Student: What surface does this nanobody cover on its target, an antibiotic biosynthesis monooxygenase from Rhodobacterales?

Target: MKYDADPASIVCLSGELLCSCTDDVAVIKDSLPEHIRLTLDEPGCLSFKVWQTDDALVWRVEESFISSLAFSHHLQRTRASAWWAATEAIPRNYRITGLETSE

Starting binder: QVQLVESGGGLVQAGGSLRLSCGASGTLSRFWIVGWYRQASGKQRELVASIKIKGTTIYADSVKGRFTISRDNAKNTVYLQMNSLKPEDTAVYYCKAQYQSADSAADYWGQGTQVTVSS

Co-folded model of the target and the binder:
Amino acid sequence: MKYDADPASIVCLSGELLCSCTDDVAVIKDSLPEHIRLTLDEPGCLSFKVWQTDDALVWRVEESFISSLAFSHHLQRTRASAWWAATEAIPRNYRITGLETSE
Amino acid sequence: QVQLVESGGGLVQAGGSLRLSCGASGTLSRFWIVGWYRQASGKQRELVASIKIKGTTIYADSVKGRFTISRDNAKNTVYLQMNSLKPEDTAVYYCKAQYQSADSAADYWGQGTQVTVSS
């Protein structure tokens, strides 16, 4: 599968999920495997890395997508997922590069 | 720990073909995304092609229609078939495998193989 409509402009997201307690960590561990699987299967996903840091309450996220369109599709799928439903209350501190404004 | 070893590089005339191989010392089926990157002298490393565990591929626009990536999980090997080679394809080619478990992630890189396309 390929993205015919977008120019090759890689979008990168990096950051942290900031758990407040061990219950947040347990929710992430329960929900993350399916989210990883579905994200890595997305046609436009170039990389997707999520890991628990030395601080057990802090998870690092590093993602890249072939285009802004691919990233938009990732956001739409994520917002509708069981992952989002389980974890949306956990604060995120994300930085995104490579986004293009579409007309 | 996983080691990736590239092979199949060399000198080839423009218009020719090469097939690169990337062999893994561990089980390649544990890597969701494996890809080829290249770095020409004085330039940044760039994506050439990637392939997912289920077979979905991505190609850089500059190689689309000329290069084909494939993976053989049983042989722990990823291939890059390069056809209609151009002098602009001259670079060191690197294999990259992305590992992701429930709570850990890592990238593994090979040492690279030189491809030189003469005009």
């Amino acid at each position: 599968m390929k993205y015919d409509a977008d120019p090759a402009s890689i979008v990168c997201l990096s950051g942290e999920l900031l758990c407040s307690c061990t219950d947040d960590v347990a929710v992430i561990k329960d929900s993350l495997p399916e989210h990883i699987r579905l994200t890595l299967d997305e046609p436009g996903c170039l990389s997707f890395k999520v890991w628990q840091t030395d601080d057990a309450l802090v998870w690092r996220v590093e993602e890249s997508f072939i285009s802004s369109l691919a990233f938009s599709h990732h956001l739409q799928r994520t917002r509708a997922s069981a992952w989002w439903a389980a974890t949306e209350a956990i604060p995120r501190n994300y930085r995104i590069t490579g986004l293009e404004t579409s007309e | 720990q996983v080691q990736l070893v590239e092979s199949g590089g060399g000198l080839v005339q423009a218009g020719g073909s090469l097939r690169l191989s990337c062999g893994a010392s561990g089980t390649l089926s544990r890597f969701w995304i494996v890809g080829w990157y290249r770095q020409a002298s004085g330039k940044q490393r760039e994506l050439v092609a990637s392939i997912k565990i289920k077979g979905t591929t991505i190609y850089a626009d500059s190689v689309k229609g000329r290069f084909t990536i494939s993976r053989d999980n049983a042989k722990n090997t990823v291939y890059l078939q390069m056809n209609s080679l151009k002098p602009e394809d001259t670079a060191v080619y690197y294999c990259k495998a992305q590992y992701q478990s429930a709570d850990s992630a890592a990238d593994y890189w090979g040492q690279g193989t030189q491809v030189t396309v003469s005009s």

Tutor: It covers a target helix bearing Leu40 and Asp41, the following loop, and a strand from Leu46 to Trp51. Numbering is sequential along each chain, not by antibody convention. Nothing here is measured: all structures and effects on binding are predictions. Each round changes the parent sequence, the best binder so far.

Student: Ile33 in CDR1 rests against target Leu40. Is Ile33 to Thr a predicted improvement or regression?

Tutor: A large regression, with no reliable binding pose. Threonine is smaller and polar, so probably a poorer partner for leucine.

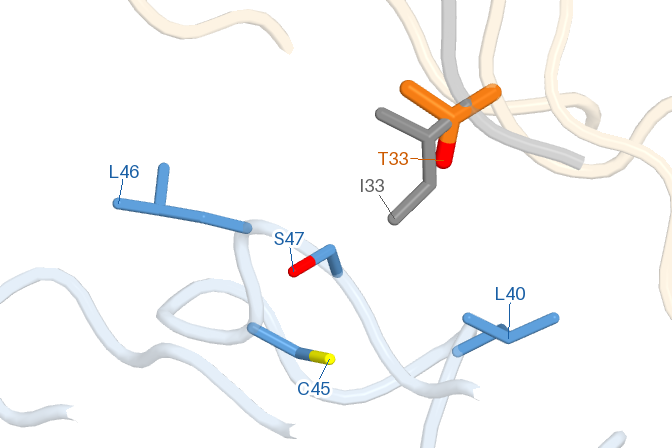
Ile33 to Thr near target Leu40 and Leu46, with the old side chain gray, the new orange and target residues blue. Dashes in these pictures mark polar contacts in a single prediction; the text follows the consensus of the predictions, so the two can differ.

Student: Lys52 in CDR2 hydrogen-bonds to the target backbone at Leu40, Glu42 and Cys45. Does Lys52 to Asp improve predicted binding?

Tutor: No, it makes it far worse, and no convincing complex forms. Lysine probably donates to backbone carbonyls, which a short, negative aspartate cannot do.

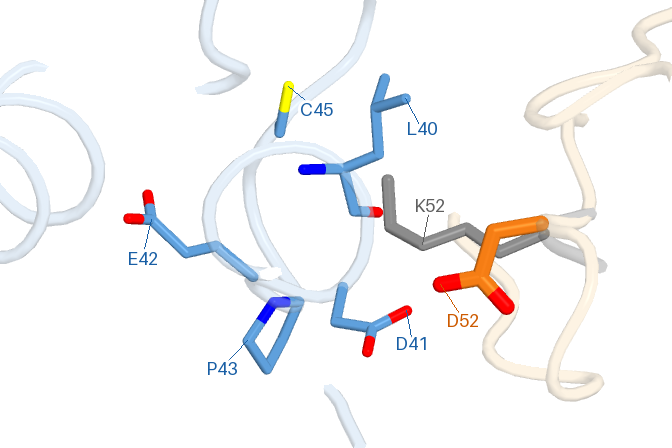
Lys52 to Asp, overlaid on the parent's pose, near target Leu40, Glu42 and Cys45.

Student: In CDR3, Gln98, Ala105 and Asp107 all touch target Lys49, Asp107 through a salt bridge. Gln98 also contacts target Ser47 and hydrogen-bonds to Phe48's backbone. Do Gln98 to Glu, Ala105 to Val and Asp107 to Glu favour the modelled complex?

Tutor: They do, and this becomes the parent sequence. Glu98 adds a hydrogen bond to target Ser47, Val105 reaches target Trp51, and Glu107 keeps the salt bridge. Binder Ala102 also meets target Pro33. Extra negative charge near the lysine and more nonpolar contact may both help, but their contributions cannot be separated.

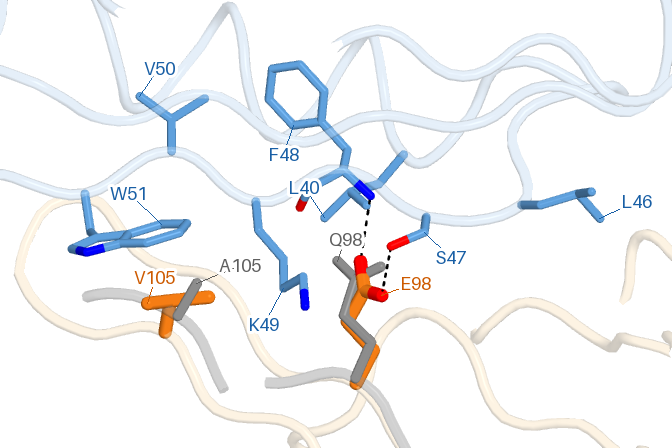
Gln98 to Glu and Ala105 to Val near target Ser47, Lys49 and Trp51.

Student: Binder Ser50 grazes target Leu46, while Lys52 and Glu98 make those hydrogen bonds. How would Ser50 to Ile, Lys52 to Leu and Glu98 to Ala affect engagement?

Tutor: Predicted engagement weakens sharply, leaving no dependable pose. Losing two hydrogen-bonding side chains is a plausible cause.

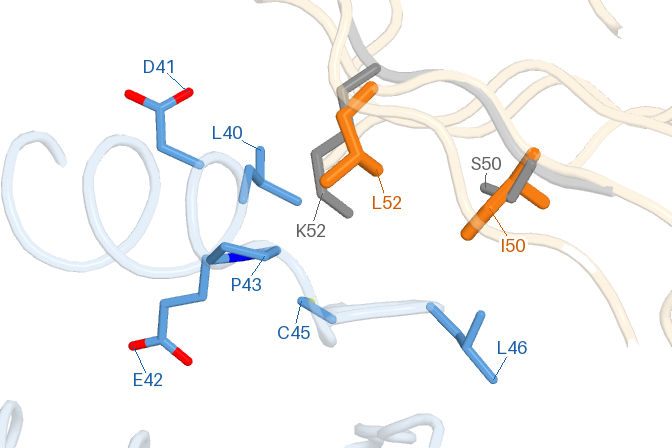
Lys52 to Leu and Ser50 to Ile, overlaid on the parent's pose, near target Glu42, Cys45 and Leu46.

Student: Ile33 touches target Leu40, and Val105 target Lys49 and Trp51. True or false: Ile33 to Thr with Val105 to Leu would favour binding.

Tutor: False; predicted binding is far worse, with no settled pose. Thr33 was damaging alone, so this says little about Leu105.

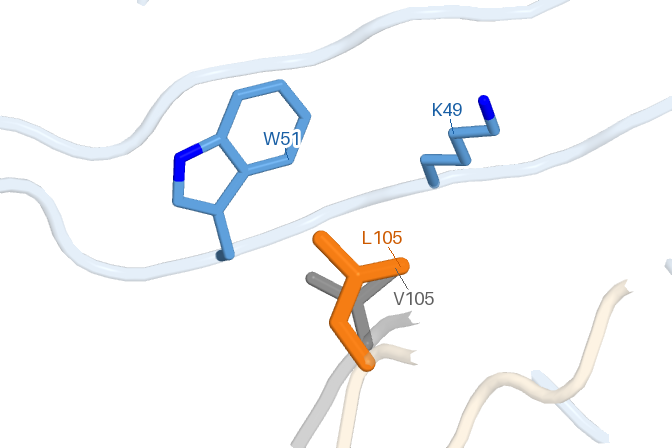
Val105 to Leu beside target Lys49 and Trp51.

Student: Take Ile33 to Leu, again at target Leu40, with Glu107 to Asp, at the salt bridge to target Lys49. Improvement or regression?

Tutor: A predicted regression. Asp107 keeps the bridge, but Leu33 leaves target Leu40 and only brushes Leu46. The binder gains contacts at target Asp4 and Ala5 and loses some at Pro43 and Gly44. Side-chain shape may matter at position 33, though either change could be responsible.

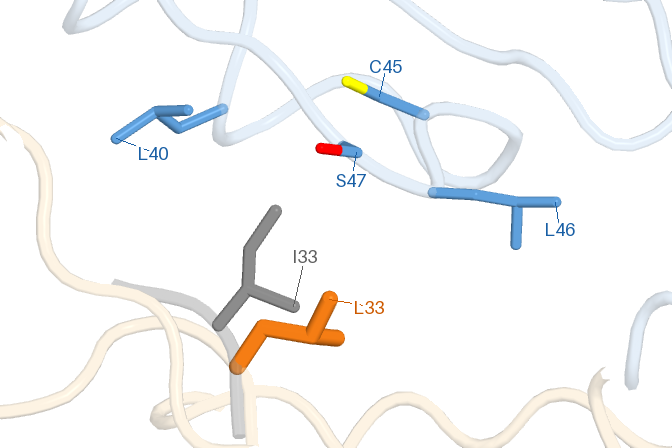
Ile33 to Leu near target Leu40 and Leu46.

Student: Lys54 in CDR2 forms a salt bridge with target Asp41, close to the target's positive Arg37. Val105 lies on target Lys49 and Trp51. Does Lys54 to Arg with Val105 to Leu improve binding?

Tutor: No, predicted binding is worse. Arg54 retains the bridge and Leu105 both partners, so the contacts do not explain the decline.

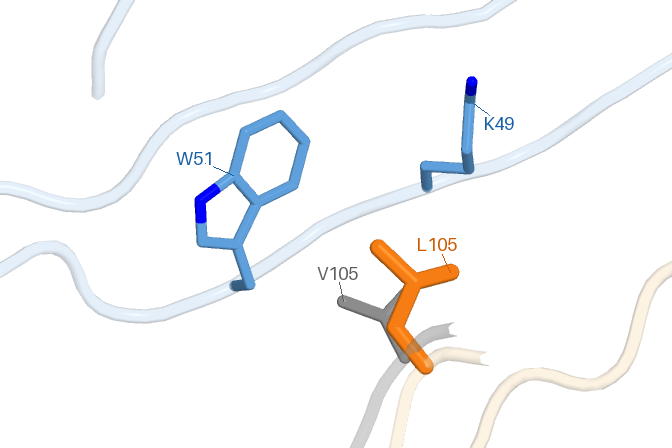
Val105 to Leu against target Lys49 and Trp51.

Student: Is complex formation favoured by Lys54 to Val alone, at that bridge to target Asp41?

Tutor: It is predicted to be strongly disfavoured, with no credible pose. Valine cannot pair with aspartate, suggesting that the positive charge matters.

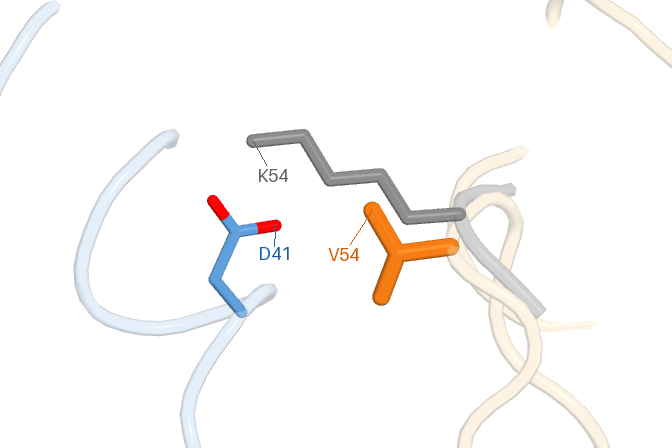
Lys54 to Val near target Asp41.

Student: Ile58 in CDR2 sits against target Gly44, Leu46 and Ile66. How would Ile58 to Glu alter engagement?

Tutor: Modelled engagement weakens greatly, and the binder finds no clear position. Burying a charge against this nonpolar patch is probably costly.

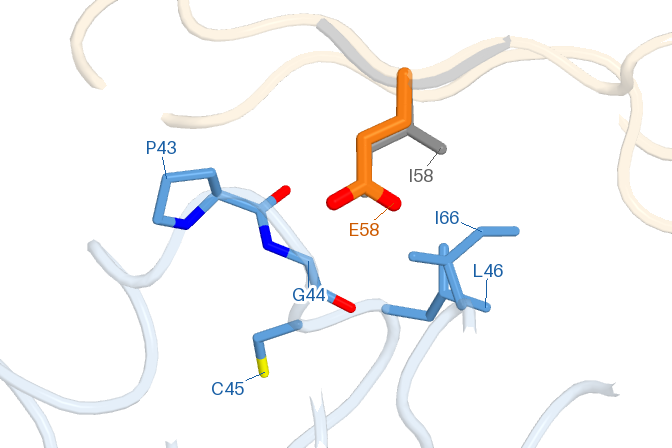
Ile58 to Glu, overlaid on the parent's pose, near target Gly44, Leu46 and Ile66.

Student: Lys52 bonds to the target backbone at Glu42 and Cys45. True or false: Lys52 to Tyr would favour binding.

Tutor: False; predicted binding falls steeply, without a reliable pose. Like aspartate and leucine, tyrosine lacks the flexible, positive tip that seems to suit this loop.

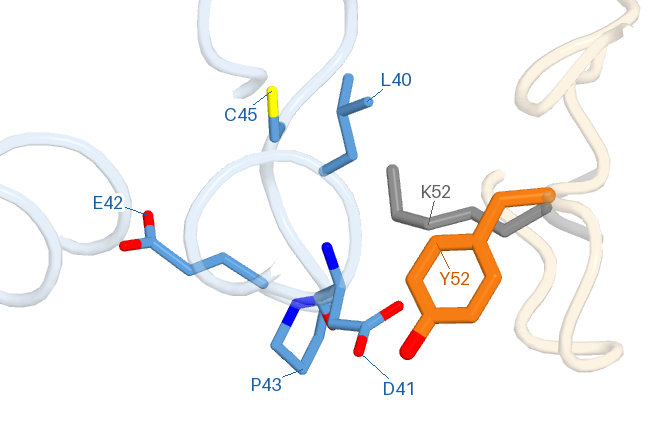
Lys52 to Tyr, overlaid on the parent's pose, near target Glu42, Pro43 and Cys45.

Student: Gln100 in CDR3 touches target Ile36 and Lys49 and hydrogen-bonds to Val50's backbone. Binder Ser50 and Ser101 skim target Leu46 and Ile36, respectively. Are Ser50 to Trp, Gln100 to Trp and Ser101 to Phe an improvement or a regression?

Tutor: A large predicted regression, with no convincing complex. Three aromatic rings may overcrowd the interface.

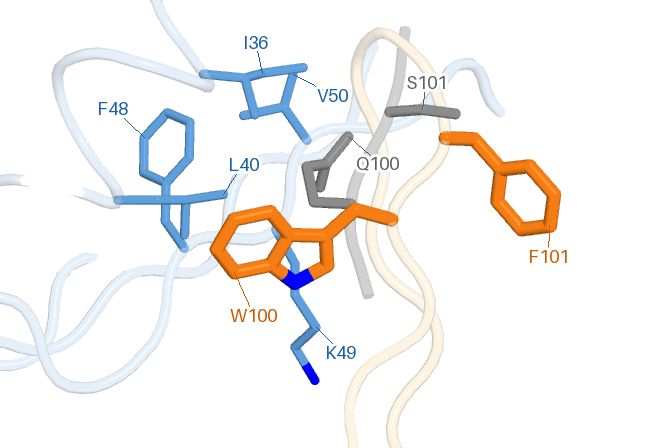
Gln100 to Trp and Ser101 to Phe, overlaid on the parent's pose, near target Ile36, Lys49 and Val50.

Student: Tyr59 in CDR2 has no steady target contact, and Ser101 only skims target Ile36. Does Tyr59 to Trp with Ser101 to Thr improve binding?

Tutor: Yes, predicted binding is far better, giving a new parent sequence. Neither position gains contacts. Instead, binder Trp32 adds target Cys45, Leu46 and Ser47, while binder Ile33 leaves target Leu40 and Lys52 leaves target Pro43. The loops may settle differently, but neither change can be credited alone.

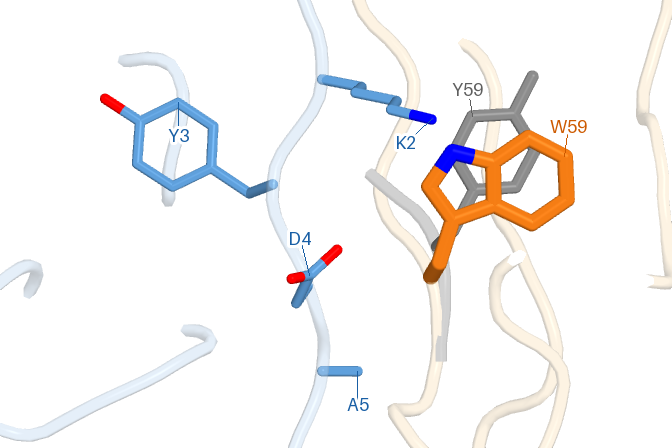
Tyr59 to Trp near target Lys2, Tyr3, Asp4 and Ala5.

Student: Ile53 in CDR2 also lacks a steady target contact. Is complex formation favoured by Ile53 to Asp?

Tutor: It is predicted to be favoured, and Asp53 joins the parent sequence. It makes no steady contact either, and binder Lys54 and Thr56 lose packing against target Asp41 and Pro43, respectively, though the salt bridge survives. The contacts leave this gain unexplained.

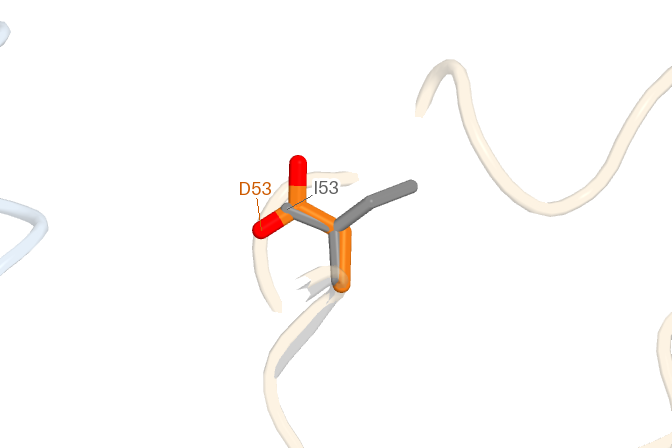
Ile53 to Asp, with no target residue close enough to draw.

Student: Binder Ser50 grazes target Leu46, Lys96 grazes target Ser47, and Glu98 bonds to target Ser47 and Phe48. How would Ser50 to Lys, Lys96 to Gly and Glu98 to Leu affect engagement?

Tutor: Predicted engagement weakens severely, with no dependable pose. Leucine's side chain cannot hydrogen-bond, though the other changes may contribute.

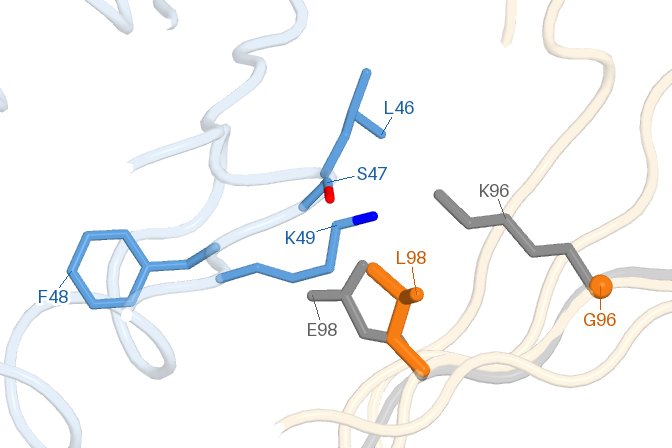
Glu98 to Leu and Lys96 to Gly, overlaid on the parent's pose, near target Ser47, Phe48 and Lys49.

Student: True or false: Ser50 to Arg alone, at that light contact with target Leu46, would favour binding.

Tutor: False; predicted binding is far worse, and no clear pose emerges. Every larger residue tried here accompanies a steep loss, suggesting limited room, although only arginine is tested alone.

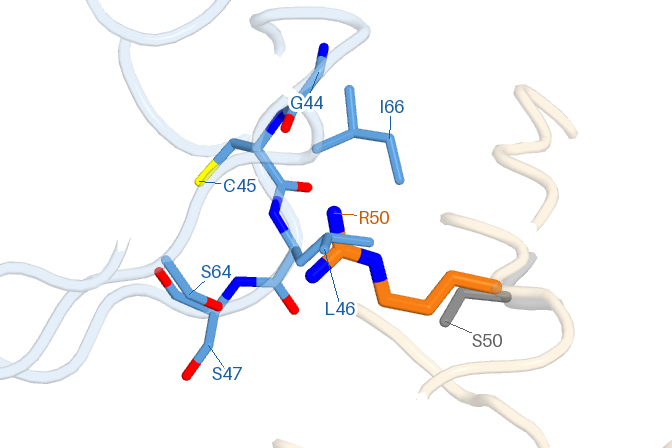
Ser50 to Arg, overlaid on the parent's pose, near target Leu46, Ser47 and Ile66.

Student: Thr56 brushes target Pro43, while Glu98 and Gln100 bond to the target backbone at Phe48 and Val50. Are Thr56 to Glu, Glu98 to Thr and Gln100 to Trp an improvement or a regression?

Tutor: A large predicted regression, without a credible pose. Threonine may be too short, and tryptophan too bulky, to preserve those bonds.

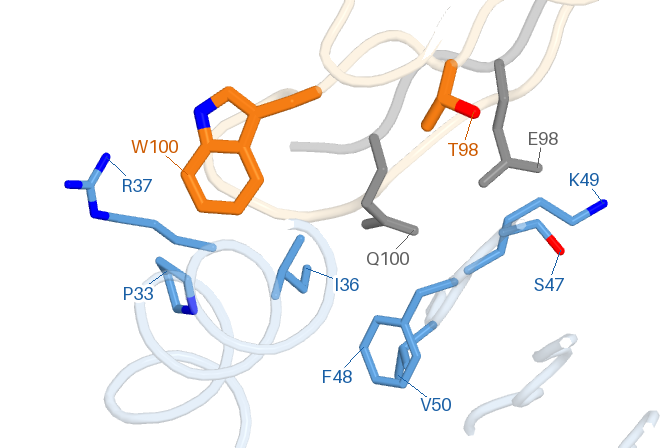
Gln100 to Trp and Glu98 to Thr near target Ile36, Phe48, Lys49 and Val50.

Student: Which design is best overall?

Tutor: The one carrying Asp53, Trp59, Glu98, Thr101, Val105 and Glu107. It is predicted to bind far better than the start, with a confidently modelled interface.

Final binder: QVQLVESGGGLVQAGGSLRLSCGASGTLSRFWIVGWYRQASGKQRELVASIKDKGTTIWADSVKGRFTISRDNAKNTVYLQMNSLKPEDTAVYYCKAEYQTADSVAEYWGQGTQVTVSS

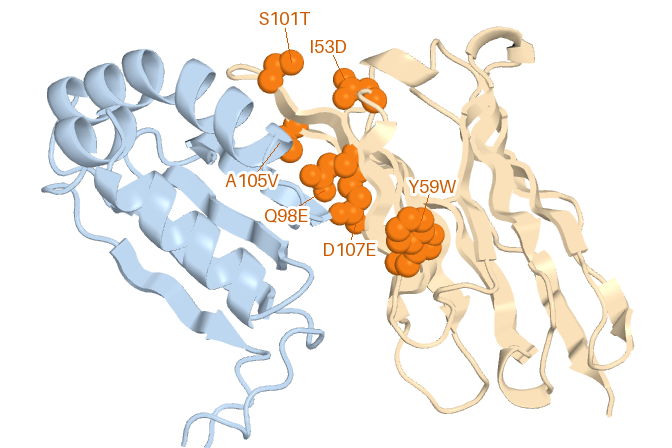
The final complex, with the target pale blue, the binder pale orange and side chains differing from the start as orange spheres.

Student: What does this target want from a binder?

Tutor: The predictions favour lysines at binder positions 52 and 54, for the target's loop backbone and Asp41. They favour nonpolar Trp32, Ile33, Leu47 and Ile58 around target Leu46. Along the target strand, they favour hydrogen bonds from Glu98 and Gln100, an acidic residue at 107 for target Lys49, and Val105 against target Trp51, although these were only changed in combinations. Asp53 and the Trp59 and Thr101 pair appear to help indirectly. They argue against bulk at binder position 50, threonine at 33, negative charge at 58, and giving up the side chains that hydrogen-bond to the target's backbone.